# Mutating an antibody against a homing endonuclease domain

An arginine on a helix of the target, a DOD-type homing endonuclease domain-containing protein, sits surrounded by loops from both chains of an antibody Fv. All structures and changes in binding described here come from computation, not measurement.

Target: MVEFSRKVLSGFEVSSISDKTEYVRGYFDAEGSVPLNGSRPYIYFCQKDKKSLEEIKCFLAELGIACGEIHNPSTREDPNYWRFFVGAKSYSDFARVIGSRHPVKQRILEKMI

Starting Fv: VH: EVQLLESGGDLIQPGGSLRLSCAASGVTVEDIQLSWVRQAPGKGLEWVSIIYFGGRIFYADSVKGRFTISRDNSKNTLYLQMHSLRAEDTAVYYCARPGLKTRMSVWGKGTTVTVSS VL: DIVMTQSPSFLSASVGDRVTITCRASQGIDDSLAWYQQKPGKAPKLLIQAASTLASGVPSRFSGSGSGTEFTLTISSLQPEDFATYYCQQSSRIPFTFGQGTKVEIK

Predicted structure:
Amino acid sequence: MVEFSRKVLSGFEVSSISDKTEYVRGYFDAEGSVPLNGSRPYIYFCQKDKKSLEEIKCFLAELGIACGEIHNPSTREDPNYWRFFVGAKSYSDFARVIGSRHPVKQRILEKMI
Amino acid sequence: EVQLLESGGDLIQPGGSLRLSCAASGVTVEDIQLSWVRQAPGKGLEWVSIIYFGGRIFYADSVKGRFTISRDNSKNTLYLQMHSLRAEDTAVYYCARPGLKTRMSVWGKGTTVTVSS
Amino acid sequence: DIVMTQSPSFLSASVGDRVTITCRASQGIDDSLAWYQQKPGKAPKLLIQAASTLASGVPSRFSGSGSGTEFTLTISSLQPEDFATYYCQQSSRIPFTFGQGTKVEIK
């Protein structure tokens, strides 16, 4: 998969539901996290740029995917580290609607469909 | 207002192929989730397939490998291409938009497929 | 596959009666359940989504409740136009299975 540049996305107006879906998928492939070792299920996004993360959360809400609050889990260690989780009731919807082109992340998401 | 209209249902012999169409209006077909749901004569409802925004696709096991859902954005139309048809595929086929938490479900009027010798 | 079991399969009731239809899931589906009404020769119509949320334009005599594995559709005062078959459907896991249906006849 070719890494989806933030500059390219910033220069392209993301207006349709389909465009927002593709944008979120690319962002998740680059910045998203899922459990790699069979730990408790989670899906989260993290970023230094809080505004970018707010935009992703907004797109997820428009796609019907519930999310938790954006927070900094370790303010003392990194004041510019922001994170939010996809709500557990939306894991299946995230896996079905967004998915991932990242082979490892997609394998984990398949367990949630 | 979103409307869905199915067509392409026909009488066909076992082993035959058929393509159903679902024409959408009031919405861009690329920007909605769409399902095929079928109902055999005198029977209940059975989910067949879904295509999500962004193009992810899923099928019921009973049709995997035989049916293909797709869309043509230039015609604003969803398709269900059916191959290797069997008598048990005889049904009214509905095109439907599954409800999101904030949106109403929309159903077409259905198109009838009859698979008979 | 999640099996959805409706009960009863048939019921007959008088105008004004309170009618209750139950839907049981073979495994937990949280609130990912919808109820549909289908009249002969017509497409299904959504009544309830997310177990308890009334769809737009649906009369307030219809209500839904339940979570997990047990769900109920209630018609508080049955009307002649409520003669129909009712289906539940889960949307928690693919395949999105329906119950076998409940036919309601008006005496």

Numbering is sequential along each chain, and antibody residues are marked VH or VL. The arginine is target R96, met by VH CDR-H2 and VL CDR-L3. Each round mutates the parent, the best design so far.

## Round 1: VH G55D

Where does VH G55D stand relative to the parent in binding?

Prediction: Far behind. This CDR-H2 glycine makes no lasting target contact, yet with aspartate the antibody cannot be placed reliably. The loop may need a backbone shape that favors glycine.

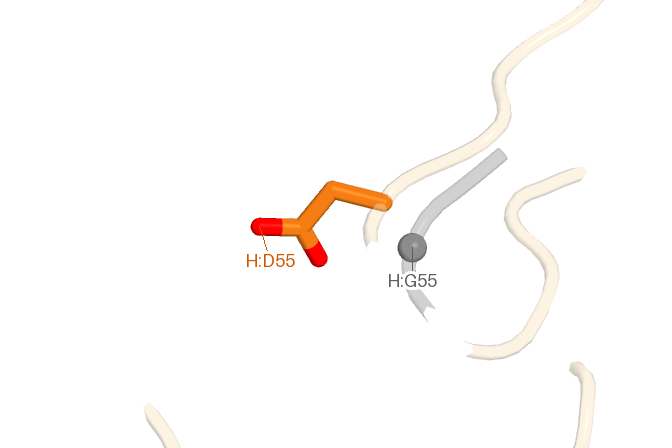
VH G55D on the parent's pose, with no target residue near enough to draw; close-ups show old side chains gray, new ones orange and target residues blue. Throughout, dashed lines are the polar contacts of just the one model drawn; a bond that most other predictions lack is treated as absent in the text.

## Round 2: VH F53T

Does VH F53T leave the antibody binding the target better or worse than the parent?

Prediction: Neither; binding looks about equal. In CDR-H2, phenylalanine lies against target I17, L63 and V97. Threonine keeps only I17 but hydrogen-bonds to target T21, perhaps offsetting the lost packing. The parent stays.

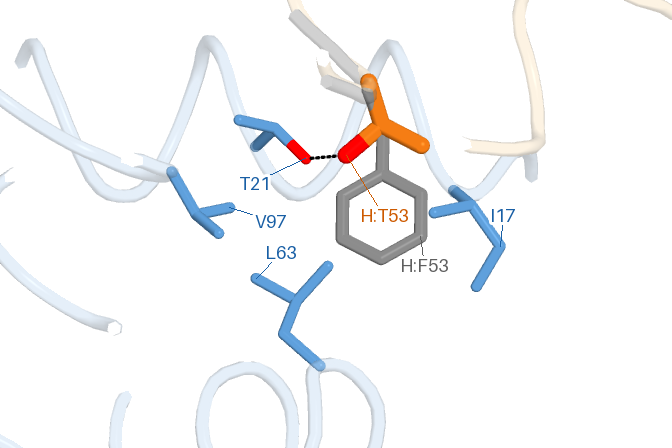
VH F53T with target I17, T21, L63 and V97.

## Round 3: VH Q33H, F53T and T102I

How does the variant with VH Q33H, F53T and T102I bind?

Prediction: More tightly, and it becomes the parent. In CDR-H1, VH H33 rests against target V97, which glutamine only grazed. VH T53 keeps target I17 and trades L63 and V97 for a hydrogen bond to the S18 backbone. In CDR-H3, VH position 102 has no steady contact either way, while VH L100 gains target G64. F53T alone was neutral, so the other mutations probably contribute, but neither is isolated.

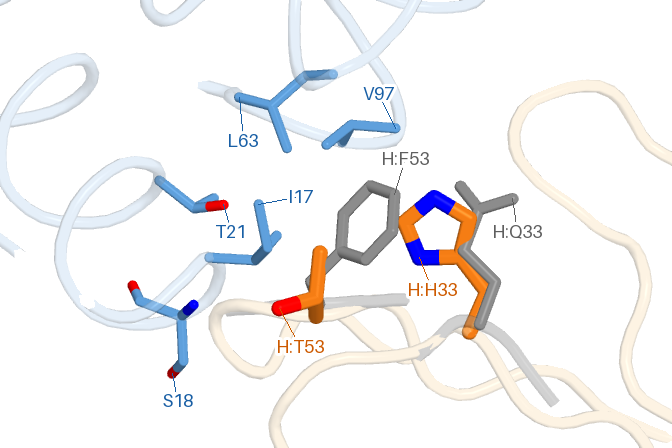
VH F53T and Q33H with target I17, S18, T21, L63 and V97.

## Round 4: VH Y52N

What would you anticipate from VH Y52N?

Prediction: A steep decline. The CDR-H2 tyrosine hydrogen-bonds to target R96 and lies against R96 and V97. Asparagine yields no dependable complex, probably because it offers neither the reach nor the flat ring.

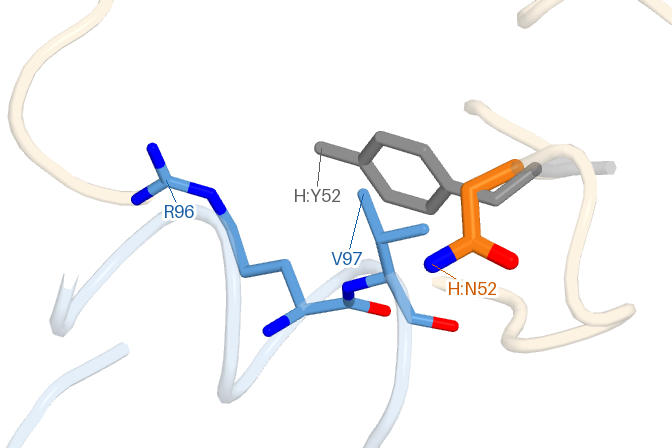
VH Y52N on the parent's pose, with target R96 and V97.

## Round 5: VH G54Q

Would skipping VH G54Q mean missing a better binder?

Prediction: No; binding declines sharply. The backbone of this CDR-H2 glycine hydrogen-bonds to target R25, and with glutamine the binding mode is uncertain. A side chain may crowd the target helix or distort the loop.

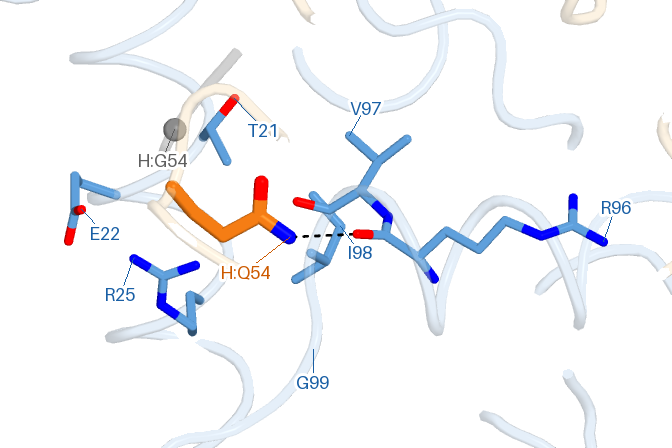
VH G54Q with target T21, E22, R25 and R96 through G99.

## Round 6: VL R93P

Would VL R93P compromise the hold on the target?

Prediction: Yes, likely. The CDR-L3 arginine hydrogen-bonds to the backbone of target K111 and I113 and packs against M112 and I113. Proline, which cannot donate hydrogen bonds, merely brushes target R96 and I113, apparently loosening the grip on the C-terminus.

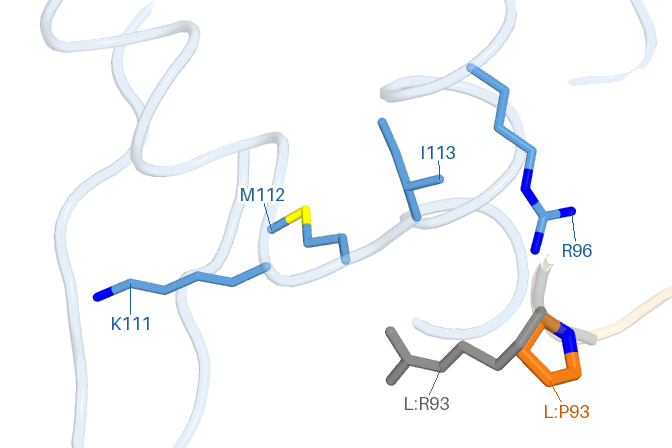
VL R93P with target R96, K111, M112 and I113.

## Round 7: VH F58I, VH L100S and VL S91W

Where do VH F58I, VH L100S and VL S91W together stand against the parent?

Prediction: Far behind, with no trustworthy placement. In the parent, VH F58 covers target R96 and I113, VH L100 meets target L63 and G64, and the VL S91 backbone hydrogen-bonds to R96. Lost packing or tryptophan's bulk could be responsible; this round cannot separate them.

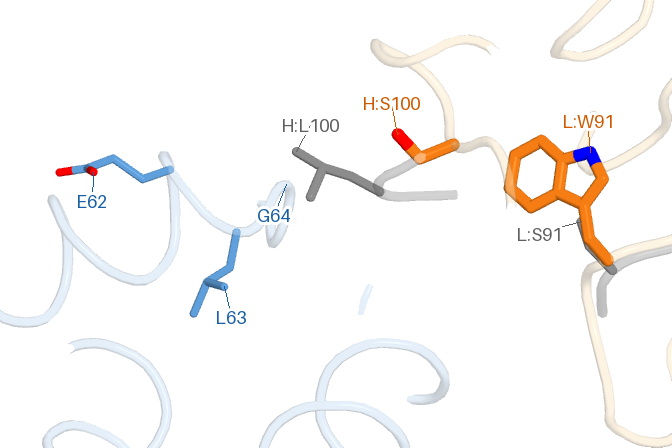
VH L100S and VL S91W on the parent's pose, with target E62, L63 and G64.

## Round 8: VH D31Y

Does the VH D31Y variant bind better or worse than the parent?

Prediction: Much worse. The CDR-H1 aspartate sits against target I17 and hydrogen-bonds to the S18 backbone. Tyrosine leaves the complex unresolved. A small, negative acceptor probably suits the exposed backbone at this helix's start better than a bulky ring.

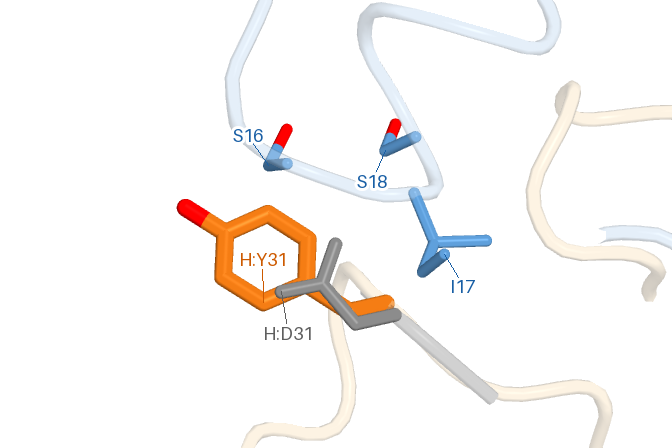
VH D31Y on the parent's pose, with target S16, I17 and S18.

## Round 9: VH G54R

How does VH G54R bind compared with the parent?

Prediction: Far more weakly. Glycine's backbone bond to target R25 gives way to an uncertain placement. Neutral glutamine fared similarly, so crowding or loop strain is a likelier explanation than charge repulsion alone.

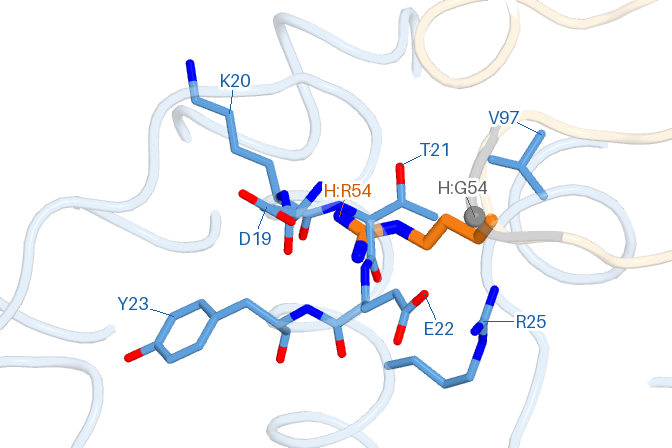
VH G54R on the parent's pose, with target D19 through Y23, R25 and V97.

## Round 10: VL F96G

What outcome would you expect from VL F96G?

Prediction: A decline. The CDR-L3 phenylalanine leans on target R96, whereas glycine makes no lasting contact. Removing the ring presumably opens one wall of the arginine's pocket.

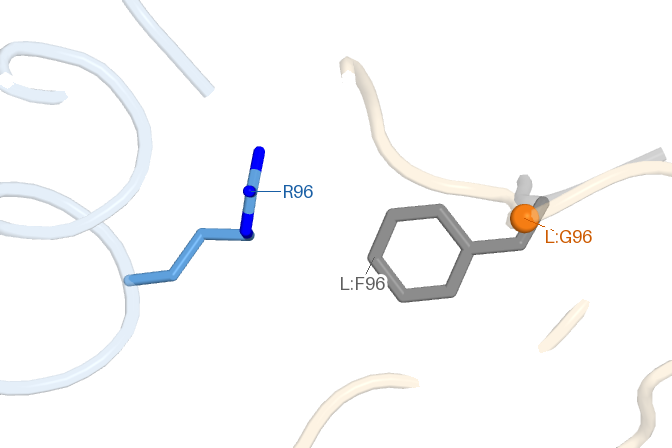
VL F96G with target R96.

## Round 11: VH F58V

Would leaving VH F58V off a panel mean missing a better binder?

Prediction: No; binding falls steeply. The CDR-H2 ring spans target R96 and I113, and valine gives no reliable complex. Greasiness alone seems insufficient, which suggests that isoleucine here also hurt in round 7.

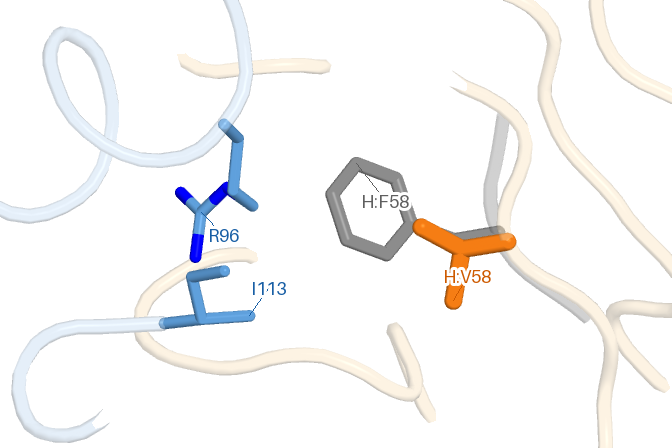
VH F58V on the parent's pose, with target R96 and I113.

## Round 12: VH R103G

Is VH R103G likely to compromise the hold?

Prediction: Unlikely; the hold tightens, and this becomes the parent. Neither residue at this CDR-H3 position steadily touches the target, although VH D31 gains a hydrogen bond to the target I17 backbone. The effect seems indirect, perhaps through loop shape or reduced positive charge.

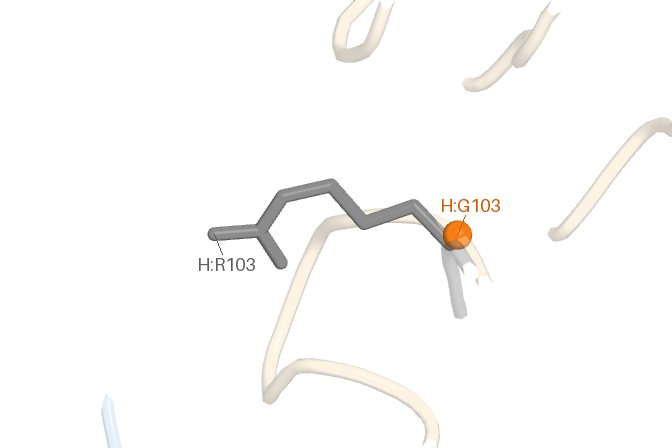
VH R103G, with no target residue near enough to draw.

## Round 13: VH R56Y

Where does VH R56Y stand relative to the parent?

Prediction: Far behind. The CDR-H2 arginine runs along target R25, V97, I98 and G99 and hydrogen-bonds to the backbone of A95 and R96. With tyrosine, no convincing complex emerges. A rigid ring probably cannot imitate arginine's flexible reach to the carbonyls ending this helix.

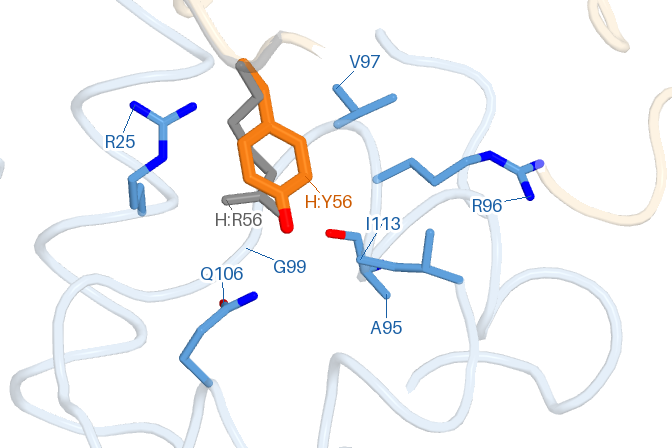
VH R56Y on the parent's pose, with target R25, A95, R96, V97, G99, Q106 and I113.

## Round 14: VH E30Q, VH D31I and VL S91T

Taken together, do VH E30Q, VH D31I and VL S91T strengthen or weaken the antibody's hold on the target?

Prediction: They weaken it greatly, and the new contacts are uncertain. In the parent, VH E30 touches target S18, VH D31 bonds to the backbone of target I17 and S18, and the VL S91 backbone bonds to target R96. Round 8 makes losing the aspartate a suspect, but no mutation is isolated.

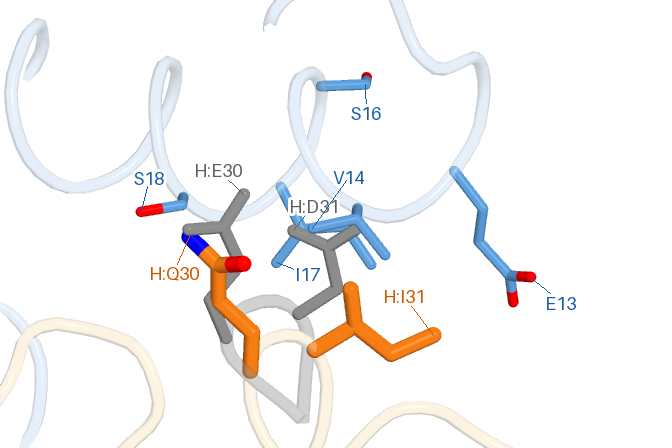
VH D31I and E30Q with target E13, V14, S16, I17 and S18.

## Round 15: VH Y52I

How does VH Y52I bind compared with the parent?

Prediction: Far more weakly. Tyrosine packs against target R96 and V97 and bonds to R96; isoleucine produces no settled arrangement. Polar and nonpolar replacements both fall short, suggesting a need for the ring, its hydroxyl or both.

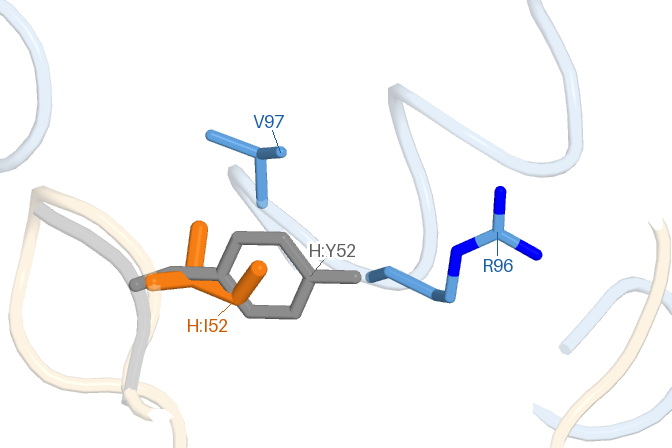
VH Y52I on the parent's pose, with target R96 and V97.

## Round 16: VH R56E

What would you anticipate from VH R56E?

Prediction: A large decline, without a dependable complex. Glutamate cannot donate arginine's hydrogen bonds to the backbone of target A95 and R96. Neutral tyrosine also fares badly, so the loss probably goes beyond charge reversal.

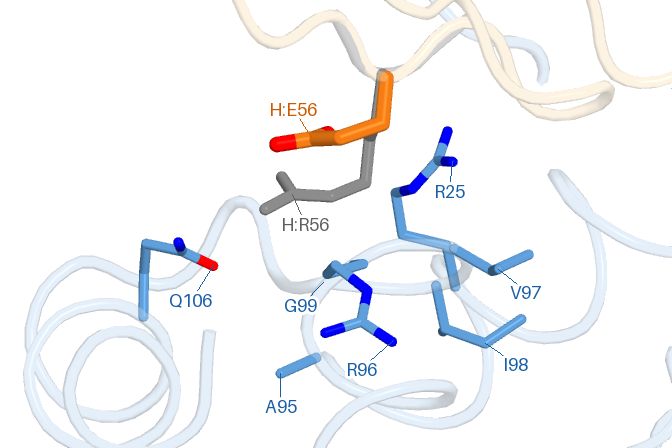
VH R56E on the parent's pose, with target R25, A95 through G99, and Q106.

## Round 17: VH G99E

Would skipping VH G99E mean missing a better binder?

Prediction: Yes; it binds better and is kept. Neither glycine nor glutamate at this CDR-H3 position steadily contacts the target, but neighboring VH L100 now rests against target D93 and V97. The mutation may reposition the loop.

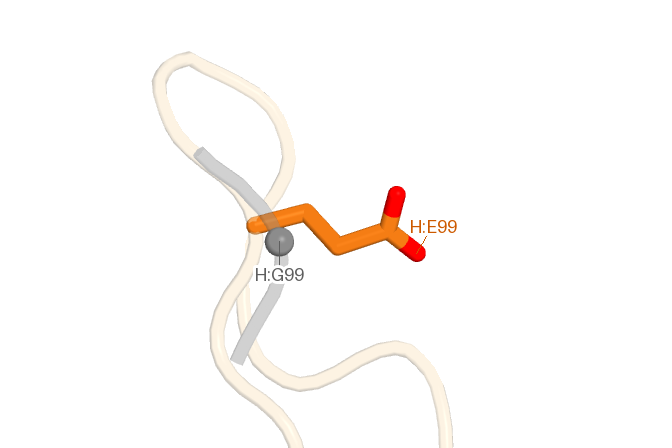
VH G99E, with no target residue near enough to draw.

## What this target wants

The best design carries VH Q33H, F53T, G99E, T102I and R103G, and is predicted to bind far better than the start.

Final Fv: VH: EVQLLESGGDLIQPGGSLRLSCAASGVTVEDIHLSWVRQAPGKGLEWVSIIYTGGRIFYADSVKGRFTISRDNSKNTLYLQMHSLRAEDTAVYYCARPELKIGMSVWGKGTTVTVSS VL: DIVMTQSPSFLSASVGDRVTITCRASQGIDDSLAWYQQKPGKAPKLLIQAASTLASGVPSRFSGSGSGTEFTLTISSLQPEDFATYYCQQSSRIPFTFGQGTKVEIK

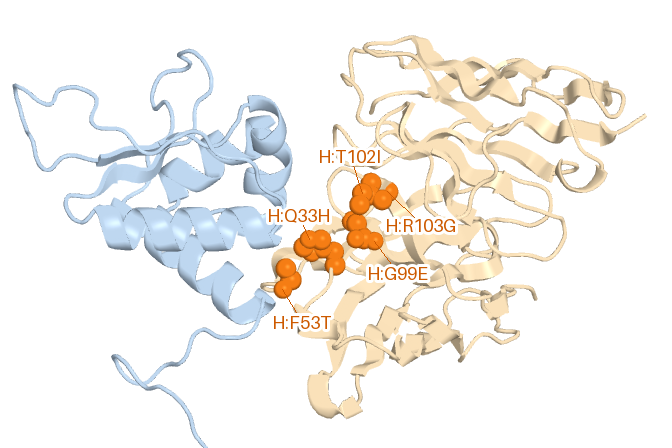
The final complex, with the target pale blue, the antibody pale orange and mutated side chains as orange spheres.

The predictions favor enclosing target R96 with aromatic rings at VH Y52, VH F58 and VL F96, alongside backbone hydrogen bonds from VL S91 and S92. They favor long hydrogen-bond donors at VH R56 and VL R93, and a small acceptor at VH D31, all reaching target backbone. VH position 53 accepts phenylalanine or threonine.

In the final model, VH H33 and L100 cover target V97, and VH K101 forms a salt bridge with target D93, though none is mutated alone. The single mutations predicted to help lie in CDR-H3, at positions without steady target contact.

The predictions argue against shrinking the rings around target R96, replacing those backbone-binding side chains, or adding side chains at VH G54 and G55.